Q: A lysine on one helix of the target, a YlxR domain-containing protein from Bacillota, sits among aspartates from a nanobody's CDR2 loop.

The target is: MKTKKVPMRMCLSCRTMKPKKDLIRIVLSQDNKVLMDLTGKKNGRGAYICDDLECFLKAKKSRNIERTFSVVNDDIIYNDLEEYINRKR

The starting nanobody is: QVQLQESGGGLVQPGGSLRLSCAASGFTFSDNFLSWVRQAPGEGREWVSVIDDDGDIKYYVDSVKGRFTIARDNVKNTLYLLMDSLKSDDTAVYYCAKRSVINRYRIKDYWGQGTQVTVSS

In silico complex, binder last:
């Protein structure tokens, strides 16, 4: 029996393809705010980043989230990502 | 070939200090983010600290913030971890790590042999 193909997405930082479930989804809302989407159900254009420190730090250094969504500097998304990635597991 | 060699571990009492070093070769050191990773007996590997390519951005897990300092010397191709106020929970083998993106689907992590840090009274 063949299993269903797993949806793959590219991480903004390392540019590698990974199962969507292994990435953090980030969305640009209709209010032009950049938010984490932990459920996958938020409306808006989405992008993805690995749930790890190196990819997060690369994003922070390059400001690739702002570039991806064409928004001005907004430290809120980076603070939210840092808190999430540092959560106890 | 990529080579990473950790040193500077040892046996210390709680509250003590150590400086770990990682000599690196076989890649362009100054183009790479680098990490310290530790593995305690019977546990998985834990990323402890990350430093960016020029040393401007440094990151620490909460359990070591304020006690550990990551640093790099891009002239000597050496990564450091300065460890102060050591606790028994810091006992582990410490590895220097480098990540390489091989292609769109594959990442490979490179490690040295590790250096043992033991904190006991």
């Amino acid at each position: 029996m063949k299993t269903k193909k797993v949806p793959m997405r590219m991480c903004l930082s390392c540019r590698t393809m990974k199962p969507k479930k292994d990435l953090i989804r980030i969305v640009l809302s209709q209010d032009n705010k950049v938010l984490m989407d932990l459920t996958g159900k938020k409306n808006g254009r989405g992008a993805y980043i690995c749930d790890d420190l190196e990819c997060f730090l690369k994003a922070k250094k390059s400001r690739n989230i702002e570039r991806t969504f064409s928004v001005v500097n907004d430290d809120i998304i980076y603070n939210d990502l840092e808190e999430y990635i540092n959560r106890k597991r | 070939q990529v080579q990473l060699q950790e040193s500077g571990g040892g046996l210390v009492q709680p509250g003590g200090s150590l400086r770990l070093s990682c000599a690196a070769s076989g890649f362009t050191f100054s183009d790479n983010f680098l990490s310290w990773v530790r593995q305690a007996p019977g546990e998985g590997r834990e990323w402890v600290s990350v430093i960016d390519d020029d040393g401007d951005i440094k990151y620490y897990v909460d359990s070591v913030k304020g006690r550990f300092t990551i640093a790099r010397d891009n002239v000597k191709n050496t990564l450091y971890l300065l460890m102060d106020s050591l606790k028994s929970d810091d006992t582990a083998v410490y590895y220097c790590a480098k990540r390489s993106v091989i292609n769109r689907y594959r990442i490979k992590d490179y490690w040295g042999q590790g250096t043992q840090v033991t904190v006991s009274s």

How are mutations to this binder judged?

A: Every structure and outcome here comes from computer prediction, not laboratory measurement. Each candidate is made from and compared with the baseline, the best design so far. Numbering is sequential along each chain, rather than by an antibody scheme.

Q: The first candidate is F33N+I107T. Binder F33, in CDR1, lies against target E54, L57 and K58, while I107, in CDR3, covers target C14 and T16. What happens?

A: The predicted effect is strongly negative, and the nanobody has no reliable placement. Smaller, polar side chains probably give up nonpolar packing, though the two mutations cannot be judged separately.

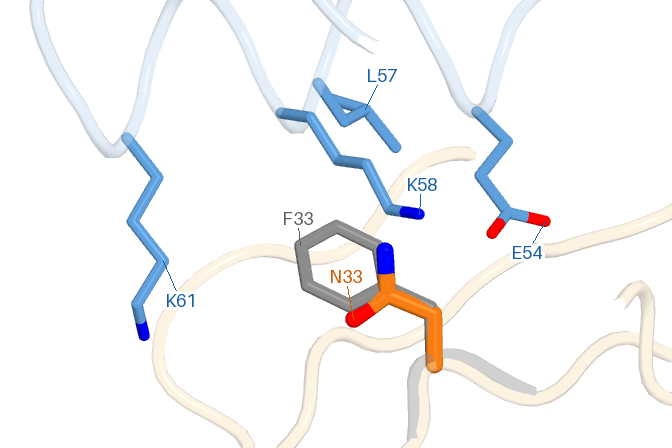
F33N is overlaid on the baseline pose, with the old side chain gray, the new one orange and target E54, L57, K58 and K61 blue. Each close-up shows one of several predicted models, with close polar atoms joined by dashes; the text follows the consensus of the predictions, so the two can differ.

Q: What about D52Q+Y59Q, in CDR2? Binder D52 forms a salt bridge with target K61. Binder Y59 rests on target L53, L57 and E82 and hydrogen-bonds to N86.

A: Predicted affinity is much lower, with no dependable model of the complex. Glutamine supplies neither the charge nor the aromatic ring, and either loss could matter.

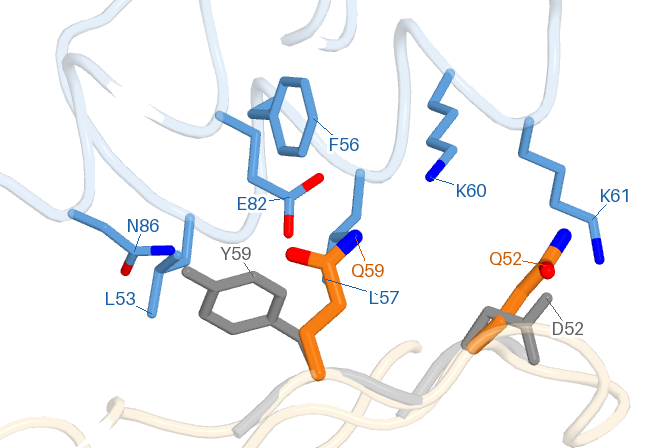
D52Q+Y59Q is overlaid on the baseline pose beside target L53, F56, L57, K60, K61, E82 and N86.

Q: D31S+S100V changes binder residues in CDR1 and CDR3 that have no consistent contact with the target. How does it fare?

A: It is predicted to impair binding. Neither new residue makes steady contact, but binder Y59 loses its packing against target E82. The effect may be indirect, as local contacts do not explain it.

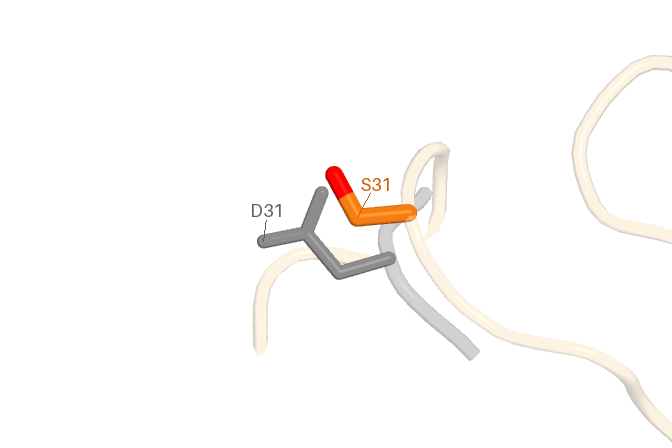
D31S is shown with no target residue close enough to draw.

Q: F33V+Y105I replaces the binder's ring on target E54, L57 and K58, along with the CDR3 tyrosine on target M17. What follows?

A: The predicted effect is sharply negative, leaving the binding position uncertain. Both replacements are hydrophobic, so size or flat shape may matter at one or both sites.

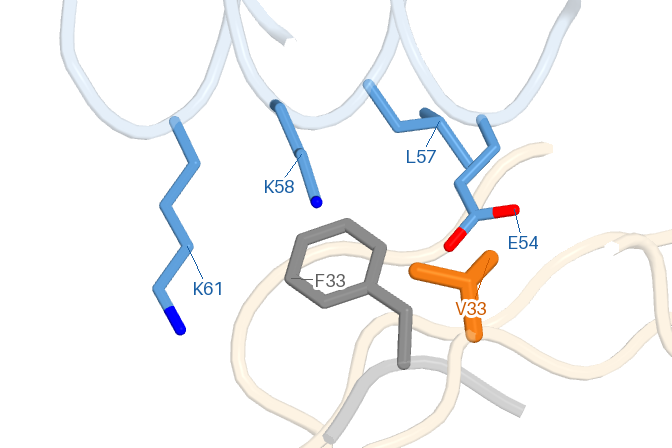
F33V is shown with target E54, L57, K58 and K61.

Q: And D52T+N103P? Binder D52 pairs with target K61, while binder N103, in CDR3, only grazes target T16.

A: This candidate is predicted to impair binding severely, and no convincing complex emerges. Threonine cannot keep the salt bridge, and proline may distort CDR3.

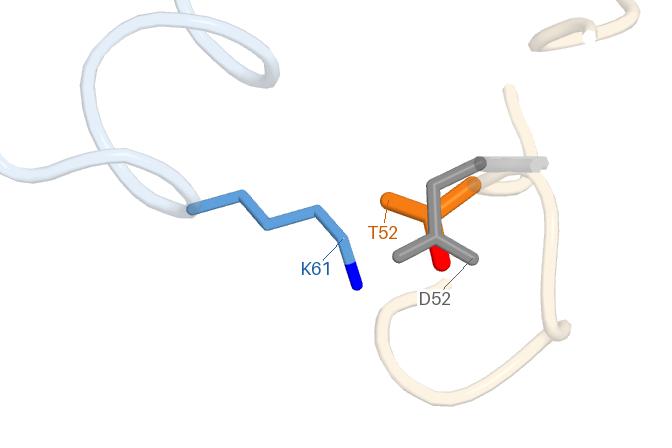
D52T is shown with target K61.

Q: Y59F+N103L changes that same asparagine near target T16, plus the binder tyrosine that meets target L53, L57, E82 and N86. What is predicted?

A: Predicted affinity is far lower, and the nanobody cannot be placed with confidence. Phenylalanine keeps the ring but lacks the hydroxyl, so it may forfeit the hydrogen bond to target N86. Leucine could also unsettle CDR3, and the pair leaves the cause open.

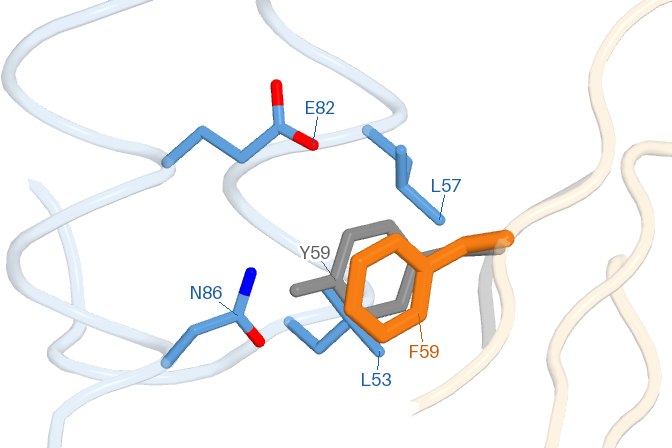
Y59F is shown with target L53, L57, E82 and N86.

Q: I57M changes a CDR2 residue that leans on target K61. What is the result?

A: Predicted affinity is higher, making this the baseline. Binder M57 reaches target L57 and K60 as well as K61, and binder K65 gains a salt bridge with target E82. Methionine's longer, flexible chain probably fits better along the leucine and the lysines' nonpolar stems.

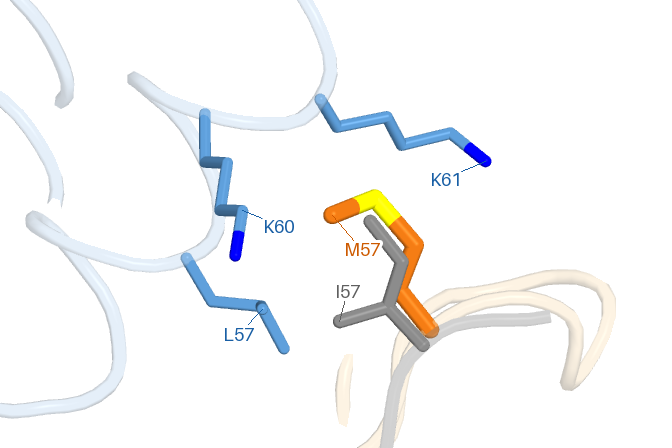
I57M is shown with target L57, K60 and K61.

Q: I51P+D52N alters neighbors in CDR2. Binder I51 just brushes target L57, and binder D52 holds its salt bridge with target K61. How does that go?

A: The predicted effect is heavily negative, with no trustworthy pose. Asparagine has roughly aspartate's shape but no charge, while proline restricts the backbone and removes its hydrogen-bond donor. Either could disturb how the loop meets target K61.

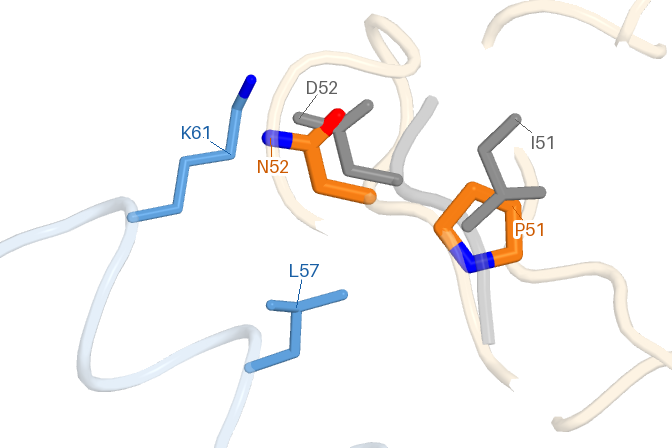
I51P+D52N is overlaid on the baseline pose beside target L57 and K61.

Q: In V50I+V101K, the CDR2 valine sits against target L53, E54 and L57, and the CDR3 valine has only faint contact with target C14 and T16. What happens?

A: The pair is predicted to improve binding and joins I57M in the baseline. Binder I50 meets the same residues, and binder K101 hydrogen-bonds to the backbone of target R15, although the bridge from binder K65 to target E82 disappears. Fuller packing, the new hydrogen bond or both could account for the gain.

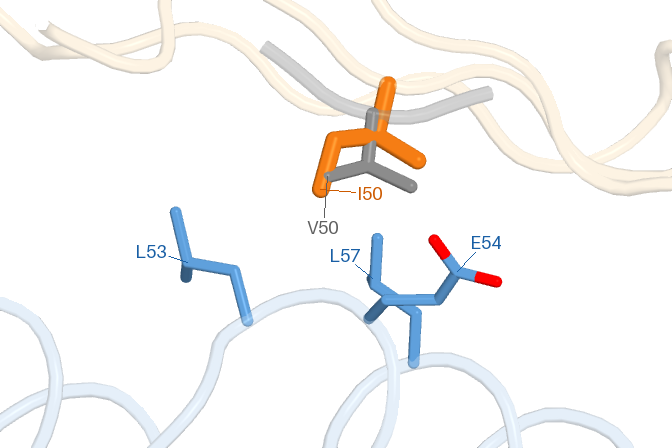
V50I is shown with target L53, E54 and L57.

Q: What about F33K+R106Y? Binder F33 now touches target E54, L57, K58 and K61, while binder R106, in CDR3, skims target T16.

A: Predicted affinity is much lower. The nanobody adopts a different pose, where its K33 forms salt bridges with target D52 and E54 and its Y106 grazes target R89. The new charge pairs apparently do not make up for the original fit, though either mutation may contribute to the shift.

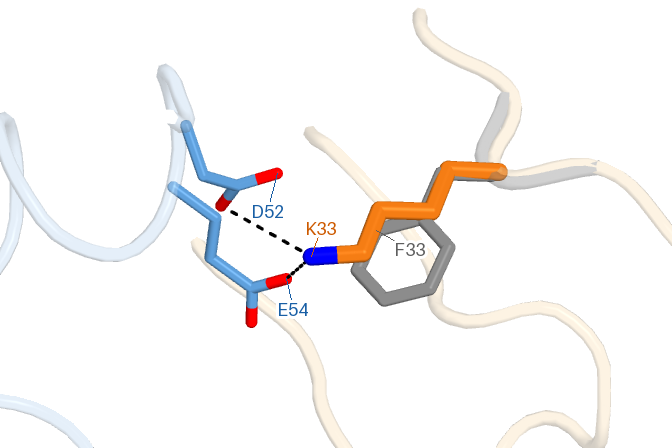
F33K is shown beside target D52 and E54, with the old binder overlaid on the new pose.

Q: R106P+I107G changes the binder arginine that skims target T16 and the isoleucine covering target C14 and T16. How does it fare?

A: It is predicted to impair binding greatly, and the complex has no reliable arrangement. Glycine leaves no side chain to cover that patch, and adjacent proline and glycine may also reshape CDR3.

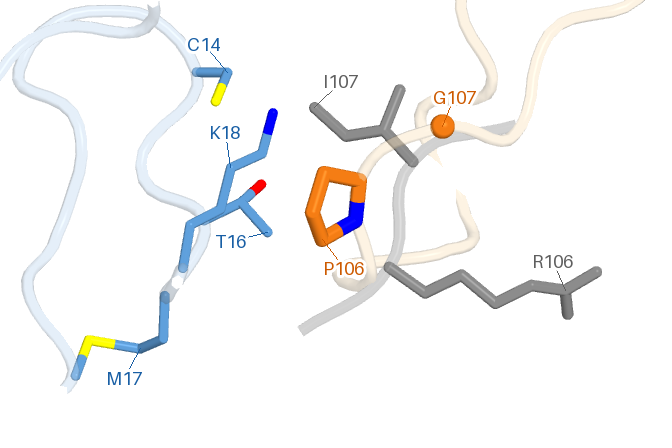
R106P+I107G is overlaid on the baseline pose beside target C14, T16, M17 and K18.

Q: Next is Y59R+R99K. Binder Y59 currently rests on target L57 and E82. Binder R99, in CDR3, forms a salt bridge with target D52 and lies against E54. What is the outcome?

A: The predicted effect is positive, and both mutations enter the baseline. Binder R59 lies along target L53 and L57 and forms a salt bridge with E82, despite the like charge of target K60 nearby. Binder K99 keeps the bridge to target D52. Arginine plausibly suits position 59 because its stem can cover leucines while its tip pairs with the glutamate, but this candidate does not isolate it.

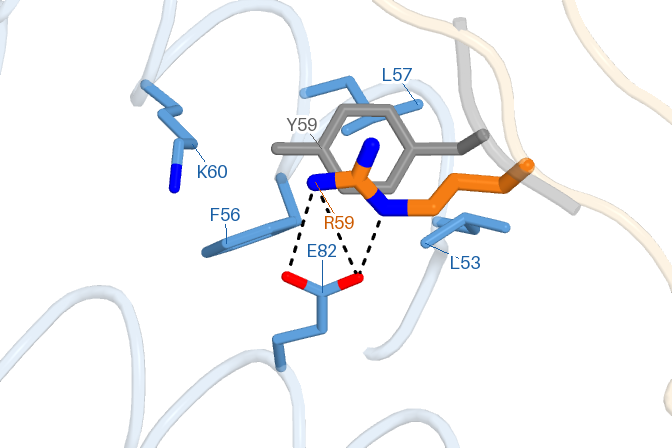
Y59R is shown with target L53, F56, L57, K60 and E82.

Q: R59Y+Y105M puts tyrosine back in place of the arginine on target L53, L57 and E82, and replaces the binder ring now touching target M8 and M17. What follows?

A: Predicted affinity is far lower. Binder Y59 contacts target L57 and E82, with a hydrogen bond instead of the salt bridge. Binder M105 retains target M17 but not M8, and binder R104 stops packing against M17. Losses at either site could be responsible.

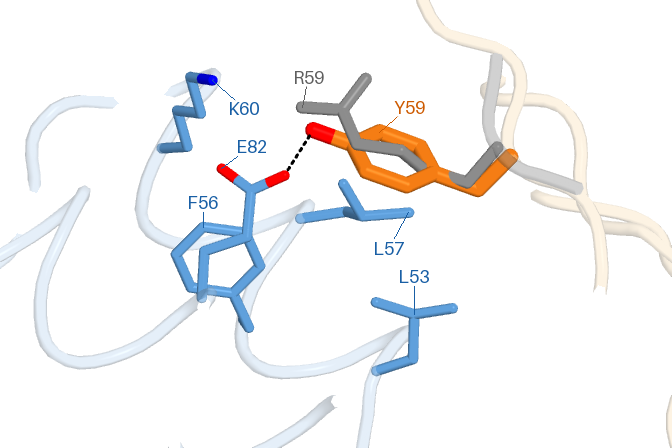
R59Y is shown with target L53, F56, L57, K60 and E82.

Q: F33R+Y105S exchanges two binder rings, one on target E54, L57 and K58 and the other on target M8 and M17. What does that do?

A: The predicted effect is strongly negative, and the binding position is unclear. Every candidate replacing binder F33 so far fares badly, which suggests its ring matters, although each carries a second mutation.

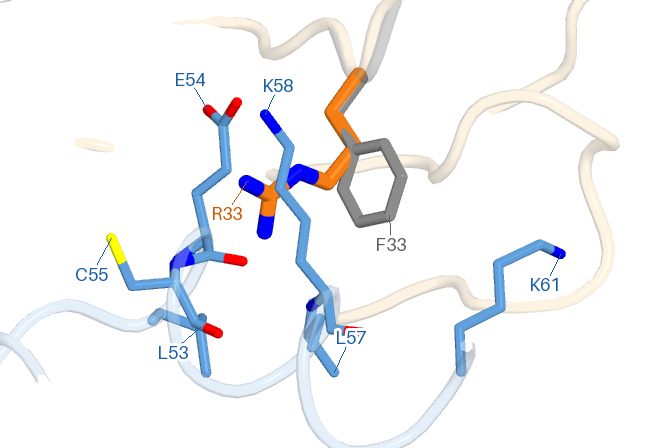
F33R is overlaid on the baseline pose beside target L53, E54, C55, L57, K58 and K61.

Q: And Y105H alone, at the binder tyrosine against target M8 and M17?

A: Predicted affinity is essentially unchanged, so the baseline keeps tyrosine. Binder H105 holds on to target M17 but loses M8. A smaller ring therefore seems sufficient, and the M8 contact appears to add little.

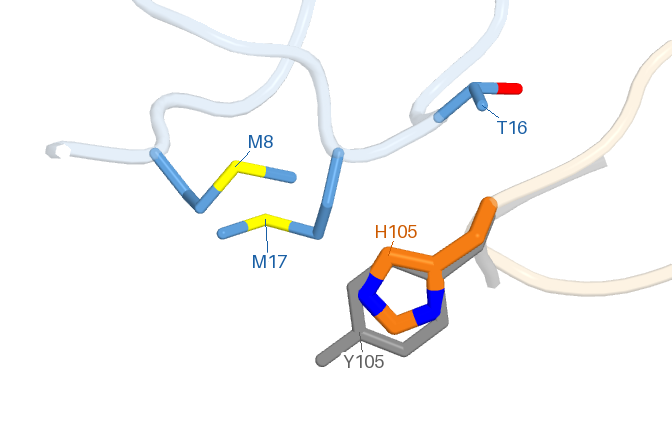
Y105H is shown with target M8, T16 and M17.

Q: N103D puts a negative charge where the binder asparagine lightly touches target T16. What is the result?

A: The predicted effect is about neutral, and the baseline stays. Binder D103 likewise only brushes target T16, so this similarly sized side chain probably sits too far out for its charge to matter.

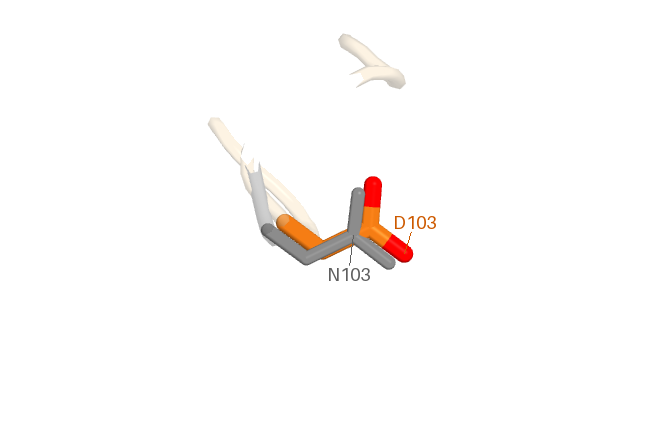
N103D is shown with no target residue close enough to draw.

Q: Which design is best overall?

A: It is V50I+I57M+Y59R+R99K+V101K, with much higher predicted affinity than the start and a confidently modelled interface.

Its sequence is: QVQLQESGGGLVQPGGSLRLSCAASGFTFSDNFLSWVRQAPGEGREWVSIIDDDGDMKRYVDSVKGRFTIARDNVKNTLYLLMDSLKSDDTAVYYCAKKSKINRYRIKDYWGQGTQVTVSS

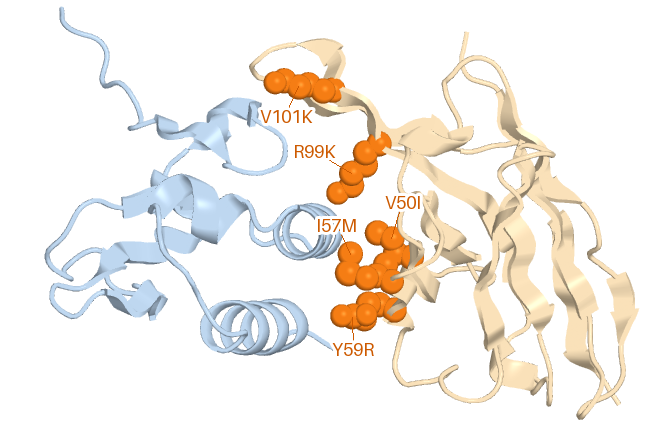
The final complex is shown with the target pale blue, the binder pale orange and side chains that differ from the start as orange spheres.

Q: What does this target want from a binder?

A: The predictions favor nonpolar cover around target L53 and L57, supplied by binder F33, I50, M57 and framework W47. Of these, only methionine's advantage is isolated by a single mutation. Complementary charges surround that patch: binder D52, D53 and D54 around target K61, binder R59 with target E82, and binder K99 with target D52.

In CDR3, they favor a hydrophobic residue at 107 over target C14 and T16, and a ring at 105, tyrosine or histidine, on target M17. Binder K101 hydrogen-bonds to the backbone of target C14 and R15, and binder R104 pairs backbone to backbone with target M17.

They disfavor candidates that make binder position 33 small or charged, neutralize binder D52, shrink binder I107 or put proline in these loops. Those cautions all come from paired mutations, so the cost of each alone remains uncertain.